The target is a response regulator from Frisingicoccus sp.

Target sequence: MKILHLEDDVFKRKKIERILCSAGADHSVWVKNLEDGIICIEEAQNKSEPYDLIISDMYYPLKDGGRETEAGTMLLSILKDKGIDTPVIICSSARLRIPEAYECLWYSENSNWDRQLESLLRKIQEK

Starting minibinder: MSEEEIDRAIRIIDRMQDSIIERYKRLKRSGDDAAKQALIDIFDELMDLRDAYAEERERLRSQ

Predicted starting complex, target first:
């Protein structure tokens, strides 16, 4: 399963990466900003090797060195405009409901986000 | 080790990792890259230790 992960927090990235590895994801790409994520998505489309899943925070920079903004919302809008159907999981420390996302995970000590992510990975792999 | 002792060890590691994250946030404006990298390295060591405990817990549950 080919996964793109958009996240600017190094520790959250490491925790998510452990779950991806344990679920048998054979390729994951991590980027820290939206611009790099869009480049990766376009490159994969151009090579006919699209990502199977995108995992994104809600708040991160648009460009390297930029300020945090609602980049997750912009990602979803861009994918819709490009007709890209790749499922997007929004994984945020804020408790969110985003209808355009495949699923929203609440990244918190008080939630089972890790077990929920494992379950979603299995469901996506079945297809 | 008992499953309860393993669970306690994991909770301690989680608290230590949370403390590292808080310390890192306080250093983000200092420009002290060596201190920031040291916190990341310690976090990684705790991740490896946590993985070892989680594996042992799974082994006990499968007995």
């Amino acid at each position: 399963m080919k996964i793109l992960h958009l996240e600017d927090d190094v520790f959250k990235r490491k925790k998510i990466e452990r779950i991806l590895c344990s679920a048998g994801a054979d390729h994951s790409v991590w980027v820290k900003n939206l611009e790099d994520g869009i480049i990766c998505i376009e490159e994969a489309q151009n090579k006919s090797e699209p990502y199977d899943l995108i995992i994104s925070d809600m708040y991160y920079p648009l460009k390297d060195g930029g300020r945090e903004t609602e980049a997750g919302t912009m990602l979803l809008s861009i994918l819709k405009d490009k007709g890209i159907d790749t499922p997007v999981i929004i994984c945020s420390s804020a408790r969110l409901r985003i209808p355009e996302a495949y699923e929203c995970l609440w990244y918190s000590e008080n939630s089972n986000w890790d077990r929920q992510l494992e379950s979603l990975l299995r469901k996506i792999q079945e297809k | 080790m008992s499953e309860e002792e393993i669970d306690r060890a994991i909770r301690i590691i989680d608290r230590m990792q949370d403390s590292i994250i808080e310390r890192y946030k306080r250093l983000k404006r200092s420009g002290d890259d060596a201190a920031k990298q040291a916190l990341i390295d310690i976090f990684d060591e705790l991740m490896d230790l946590r993985d070892a405990y989680a594996e042992e817990r799974e082994r006990l549950r499968s007995q």

Every structure and binding outcome here is a prediction from computer modelling, not a measurement.

## Round 1: D18R

The model says D18R strengthens the interface. Asp18, on the binder's first helix, sits close to the like-charged Glu109 in a target loop. Arginine instead packs against Glu109 and forms a salt bridge, probably turning repulsion into attraction. Although binder Arg50 now lies near the target's positive Lys15, the variant becomes the incumbent.

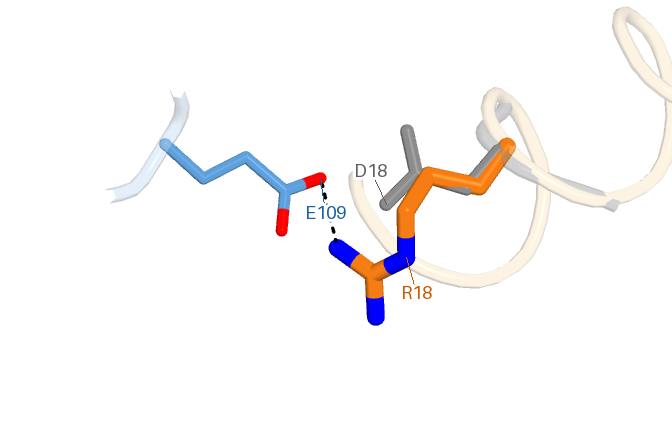
D18R beside target Glu109, with the old side chain gray, the new one orange and target residues blue. Each close-up shows one of several predicted models, with close polar atoms joined by dashes; the discussion ignores those that don't recur across predictions.

## Round 2: D14A+R18E+Y24S

According to the prediction, D14A+R18E+Y24S binds far worse than the incumbent, with no reliable placement on the target. Binder Asp14 only grazes target Lys15, but the other changes put an acid back at the position facing target Glu109 and remove the ring that rests on target Phe11. Either could be costly.

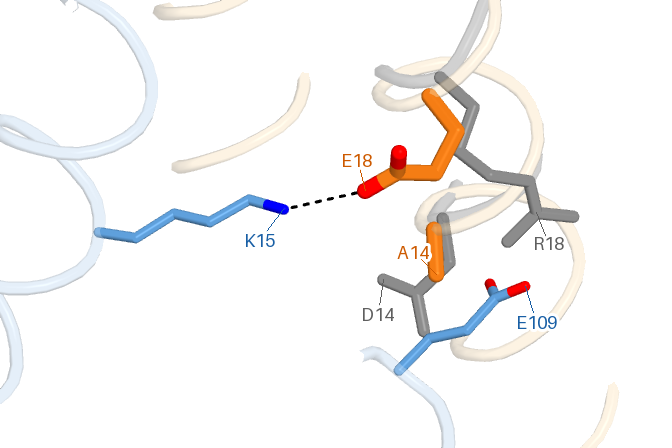
R18E and D14A with target Lys15 and Glu109.

## Round 3: F43M+D48Q+D51E

With F43M+D48Q+D51E, predicted binding declines sharply and the docking becomes uncertain. On the binder's second helix, Phe43 lies against target Phe11, Lys14 and Lys15, while Asp48 and Asp51 form salt bridges with target Arg18. The variant gives up a ring, neutralizes one acid and lengthens the other, so the cause is unresolved.

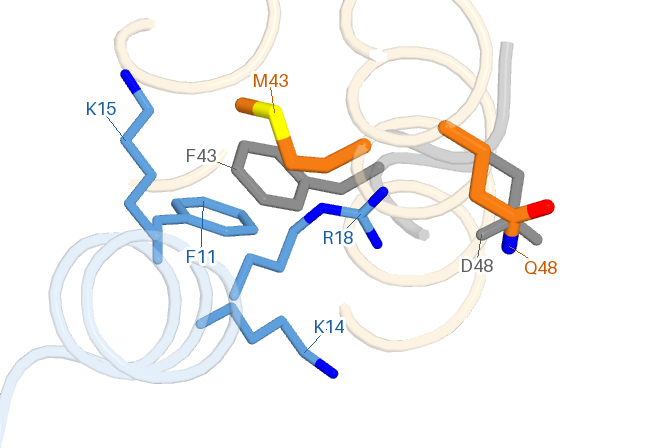
F43M and D48Q with target Phe11, Lys14, Lys15 and Arg18.

## Round 4: I20V

Introducing I20V leaves predicted affinity about the same. Binder Ile20 packs against target Phe11, whereas the shorter valine makes no consistent contact, suggesting that this packing is dispensable. The incumbent keeps isoleucine.

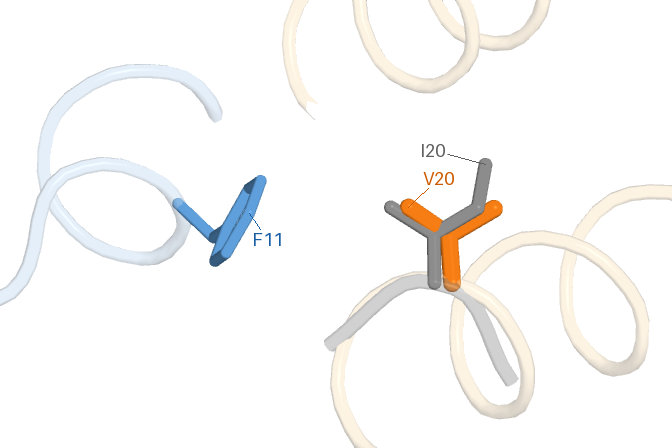
I20V beside target Phe11.

## Round 5: D14N+I21L+D44H

The computed verdict on D14N+I21L+D44H is strongly destabilizing for binding, and no dependable complex emerges. In the incumbent, Ile21 touches target Phe11, and Asp44 packs and pairs with target Lys14. A largely neutral histidine would forfeit that salt bridge, though the reshaped side chain at 21 and the lost charge at 14 may also contribute.

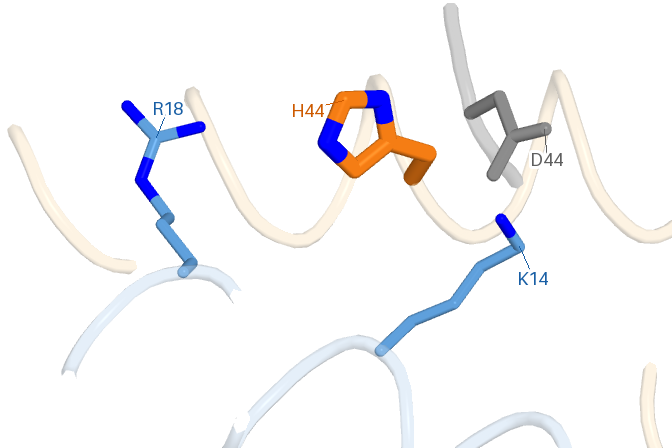
D44H with target Lys14 and Arg18.

## Round 6: I40Y+F43V+D44W

I40Y+F43V+D44W is a large predicted regression, without a trustworthy binding mode. The substitutions remodel the stretch of the second helix that covers target Phe11 and Lys14, adding bulk at 40 and 44 and removing it at 43. Crowding, lost packing and the missing Lys14 salt bridge are all plausible causes.

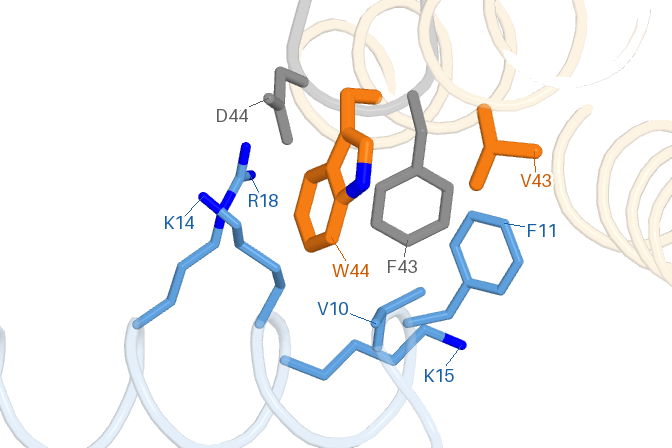
D44W and F43V with target Val10, Phe11, Lys14, Lys15 and Arg18.

## Round 7: Q17E

The model says Q17E strengthens the interface. Gln17, on the binder's first helix, hydrogen-bonds to target Lys15, and the similarly sized glutamate turns this into a salt bridge. The added attraction apparently outweighs the loss of binder Met47's backbone hydrogen bond and Asp51's packing, both with target Arg18. Q17E joins D18R in the incumbent.

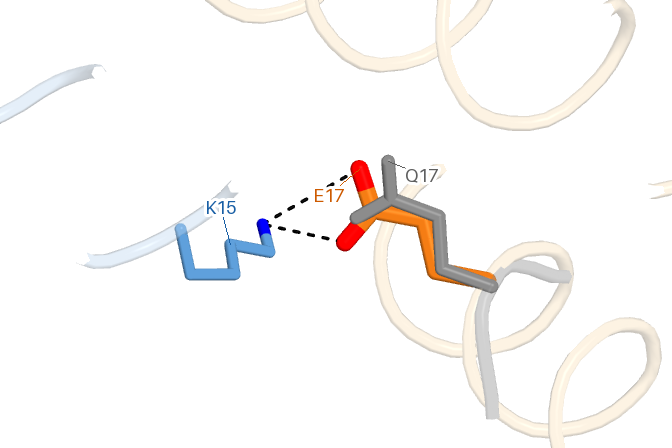
Q17E beside target Lys15.

## Round 8: D44E+M47W+R50A

The D44E+M47W+R50A variant is predicted to bind far worse than the incumbent, and the model cannot settle on a pose. Removing binder Arg50 should ease repulsion with target Lys15. However, a rigid tryptophan may not fit where flexible Met47 lies along target Lys14, Lys15 and Arg18, and a longer acid at 44 may misalign the Lys14 salt bridge.

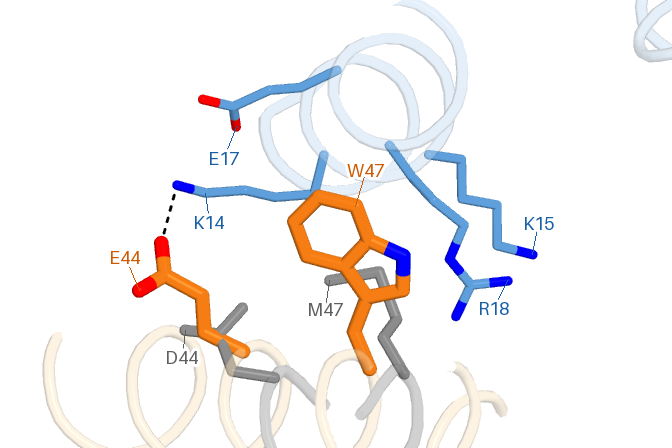
M47W and D44E with target Lys14, Lys15, Glu17 and Arg18.

## Round 9: E17R+Y24L+D51L

When E17R+Y24L+D51L is introduced, predicted binding falls steeply and the placement is unreliable. The variant removes the acids that pair with target Lys15 and Arg18, making position 17 positive instead. It also replaces binder Tyr24, whose ring covers target Val10 and Phe11. Poorer charge matching and poorer packing cannot be separated here.

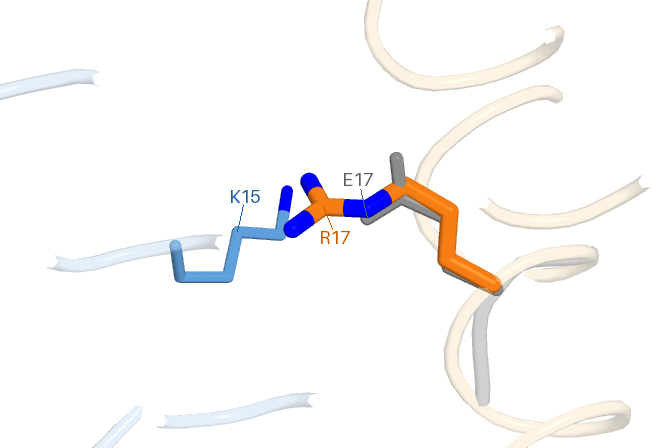
E17R beside target Lys15, with the variant laid onto the earlier design's pose.

## Round 10: I20M+F43V+D48H

Introducing I20M+F43V+D48H greatly lowers predicted affinity and leaves no convincing docked structure. Methionine alters a contact with target Phe11, valine shrinks the central ring at 43, and histidine removes an acid paired with target Arg18. Position 20 tolerates shortening in round 4, but that says little about a longer side chain.

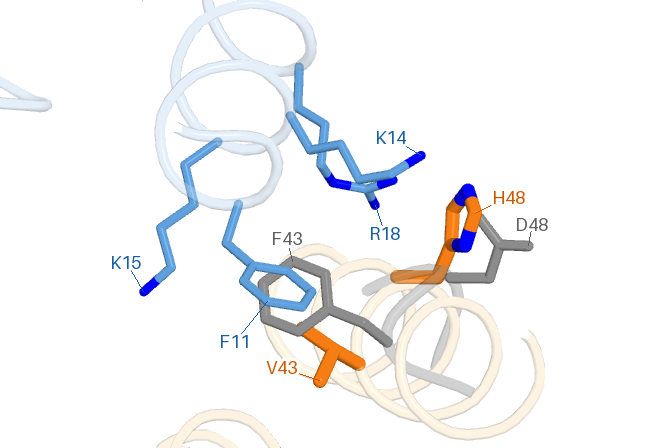
F43V and D48H with target Phe11, Lys14, Lys15 and Arg18.

## Round 11: F43V

On its own, F43V is computed to be strongly destabilizing for binding. Valine still touches target Phe11 but no longer reaches Lys14 or Lys15, and binder Ile20 also loses Phe11. A new backbone hydrogen bond from binder Asp44 to target Arg18 and relief of the Arg50 repulsion do not compensate.

Phenylalanine probably fills the space between the target's ring and the hydrocarbon stems of its lysines. Losing it could be enough to explain rounds 6 and 10.

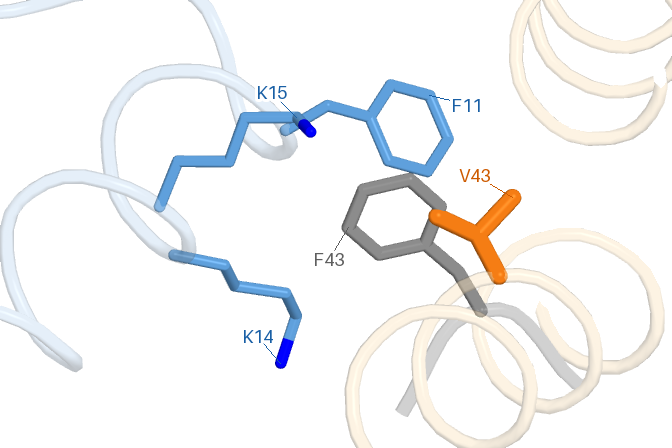
F43V with target Phe11, Lys14 and Lys15.

## Round 12: E17M

E17M is a predicted step back from the incumbent. Methionine gives up the salt bridge to target Lys15 and finds no lasting contact, although binder Arg50 is no longer close to that lysine. Together with round 7, this suggests that negative charge is what matters at position 17.

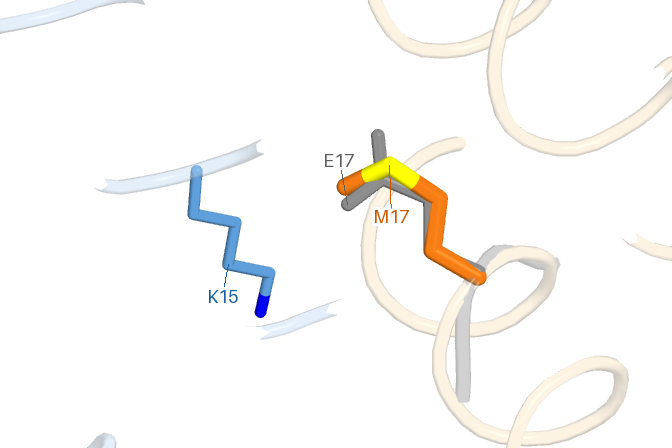
E17M beside target Lys15.

## Round 13: I40A

The model says I40A weakens the interface. Binder Ile40 packs against target Phe11, while alanine only brushes Phe11 and Lys14. A methyl group is probably too small to cover this hydrophobic surface.

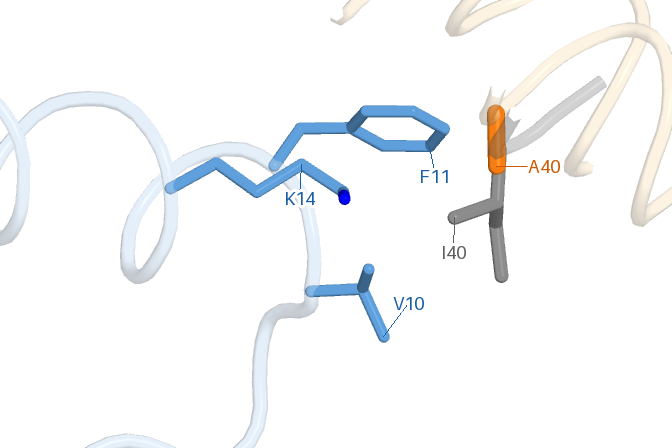
I40A with target Val10, Phe11 and Lys14.

## Round 14: M47E

According to the prediction, M47E binds worse than the incumbent. Glutamate gains a salt bridge with target Lys15 and still packs on target Arg18, but loses methionine's packing against Lys14 and Lys15. The position seems to suit a side chain that covers their nonpolar stems, especially as binder Glu17 already offers Lys15 a partner.

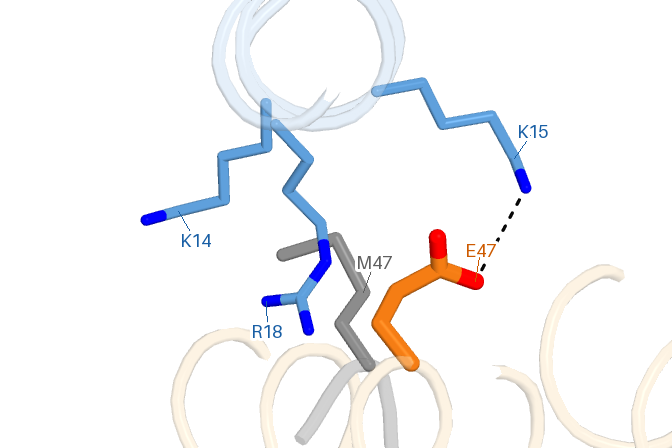
M47E with target Lys14, Lys15 and Arg18.

## Round 15: D44P

With D44P, predicted binding declines sharply. Proline still packs against target Lys14, and binder Ile40 gains contact with target Val10, but the Lys14 salt bridge is gone. Proline also tends to disrupt helices, so the penalty may reflect backbone strain as well as lost charge.

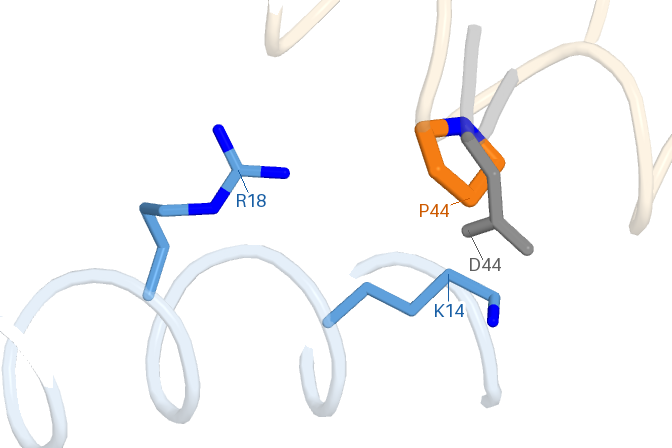
D44P with target Lys14 and Arg18.

## Round 16: I21W+F43V+D44E

Introducing I21W+F43V+D44E greatly reduces predicted affinity, leaving the binder's position in doubt. Tryptophan adds bulk at a contact with target Phe11, and glutamate lengthens the partner of target Lys14. Because F43V is already very costly alone, the round says little about either.

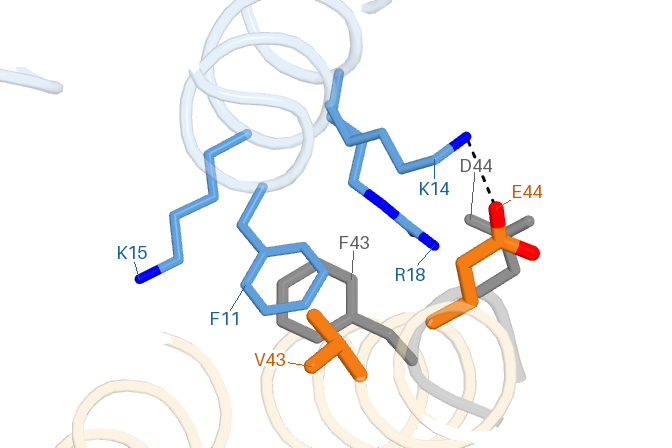
F43V and D44E with target Phe11, Lys14, Lys15 and Arg18.

## Round 17: R18N+M47F+D48E

The computed verdict on R18N+M47F+D48E is strongly destabilizing for binding. Binder Asn18 hydrogen-bonds to target Lys15, abandoning the salt bridge with Glu109. Phe47 packs against target Lys14 and Arg18 but misses Lys15, and binder Asp44 loses its packing on Lys14. Glu48 keeps the aspartate's charge yet no longer holds target Arg18, hinting that length matters, though no substitution can be blamed individually.

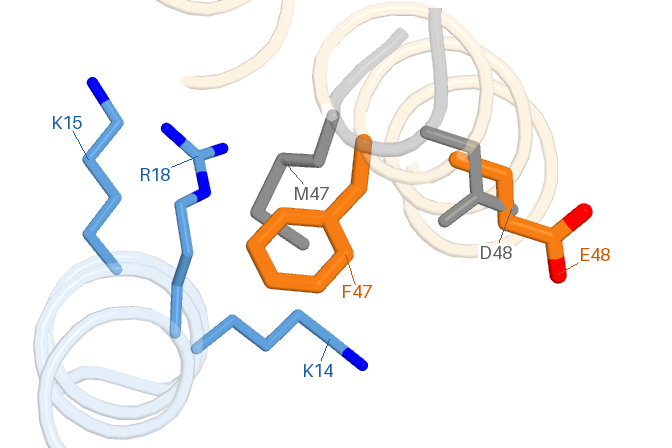
M47F and D48E with target Lys14, Lys15 and Arg18.

## Round 18: E4R+I20V+I40L

E4R+I20V+I40L is a predicted improvement on the incumbent. Binder Leu40 packs against target Val10 and Lys14 as well as the Phe11 that isoleucine reaches. Val20 only skims Phe11, position 4 has no stable contact before or after, and binder Asp44 loses its packing on Lys14.

The broader coverage at 40 is consistent with the cost of alanine there, but leucine is not tested alone, so the gain belongs to the combination. All three substitutions enter the incumbent.

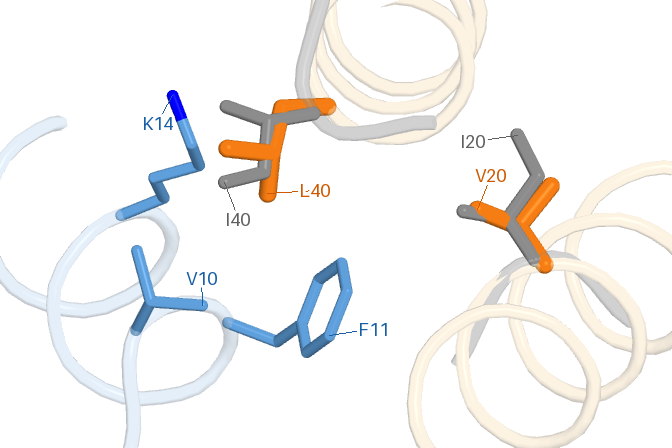
I40L and I20V with target Val10, Phe11 and Lys14.

## Round 19: K25R

The model says K25R leaves the interface about as strong as before. Binder Lys25 has no consistent partner, whereas arginine forms a salt bridge with target Asp9, and binder Arg18 packs against target Glu109. The contacts do not explain why this brings no clear gain. The incumbent keeps lysine.

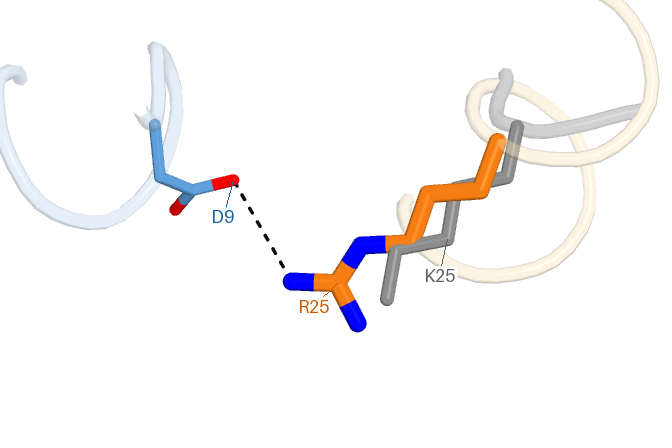
K25R beside target Asp9.

## The final design

The best design is the round 18 variant, carrying E4R+Q17E+D18R+I20V+I40L. It is predicted to bind far better than the start, with a confidently modelled interface.

Final sequence: MSEREIDRAIRIIDRMERSVIERYKRLKRSGDDAAKQALLDIFDELMDLRDAYAEERERLRSQ

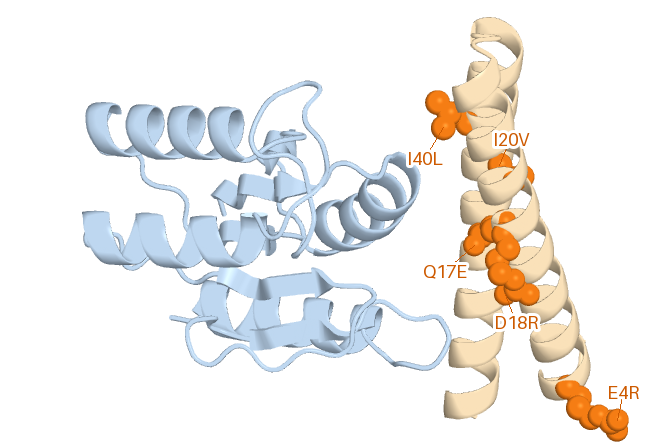
The whole final complex, with the target pale blue, the binder pale orange and side chains that differ from the start as orange spheres.

## What the target wants

The predictions favor hydrophobic cover over target Val10 and Phe11 and the stems of Lys14, Lys15 and Arg18. Binder Phe43 is central, supported by flexible Met47 and an aliphatic residue larger than alanine at 40. Ile21 and Tyr24 complete the packing around Phe11, though neither is varied alone, and position 20 accepts either isoleucine or valine.

Around that core, the predictions favor complementary charges. The clearest cases are binder Glu17 against target Lys15 and binder Arg18 against target Glu109. Binder Asp44 pairs with target Lys14, Asp48 and Asp51 with target Arg18, and Glu58 with target Arg115, although their individual worth is less certain. Like charges remain between binder Asp14 and target Glu109, and between binder Arg50 and target Lys15, and no round tests removing either alone.

The modelled results argue against valine at 43, alanine at 40, proline at 44 and giving up the charge at 17 or 18. They also caution against judging a design by its new salt bridges: the one from position 47 comes with lost packing and weaker predicted binding, and the one from position 25 makes little difference.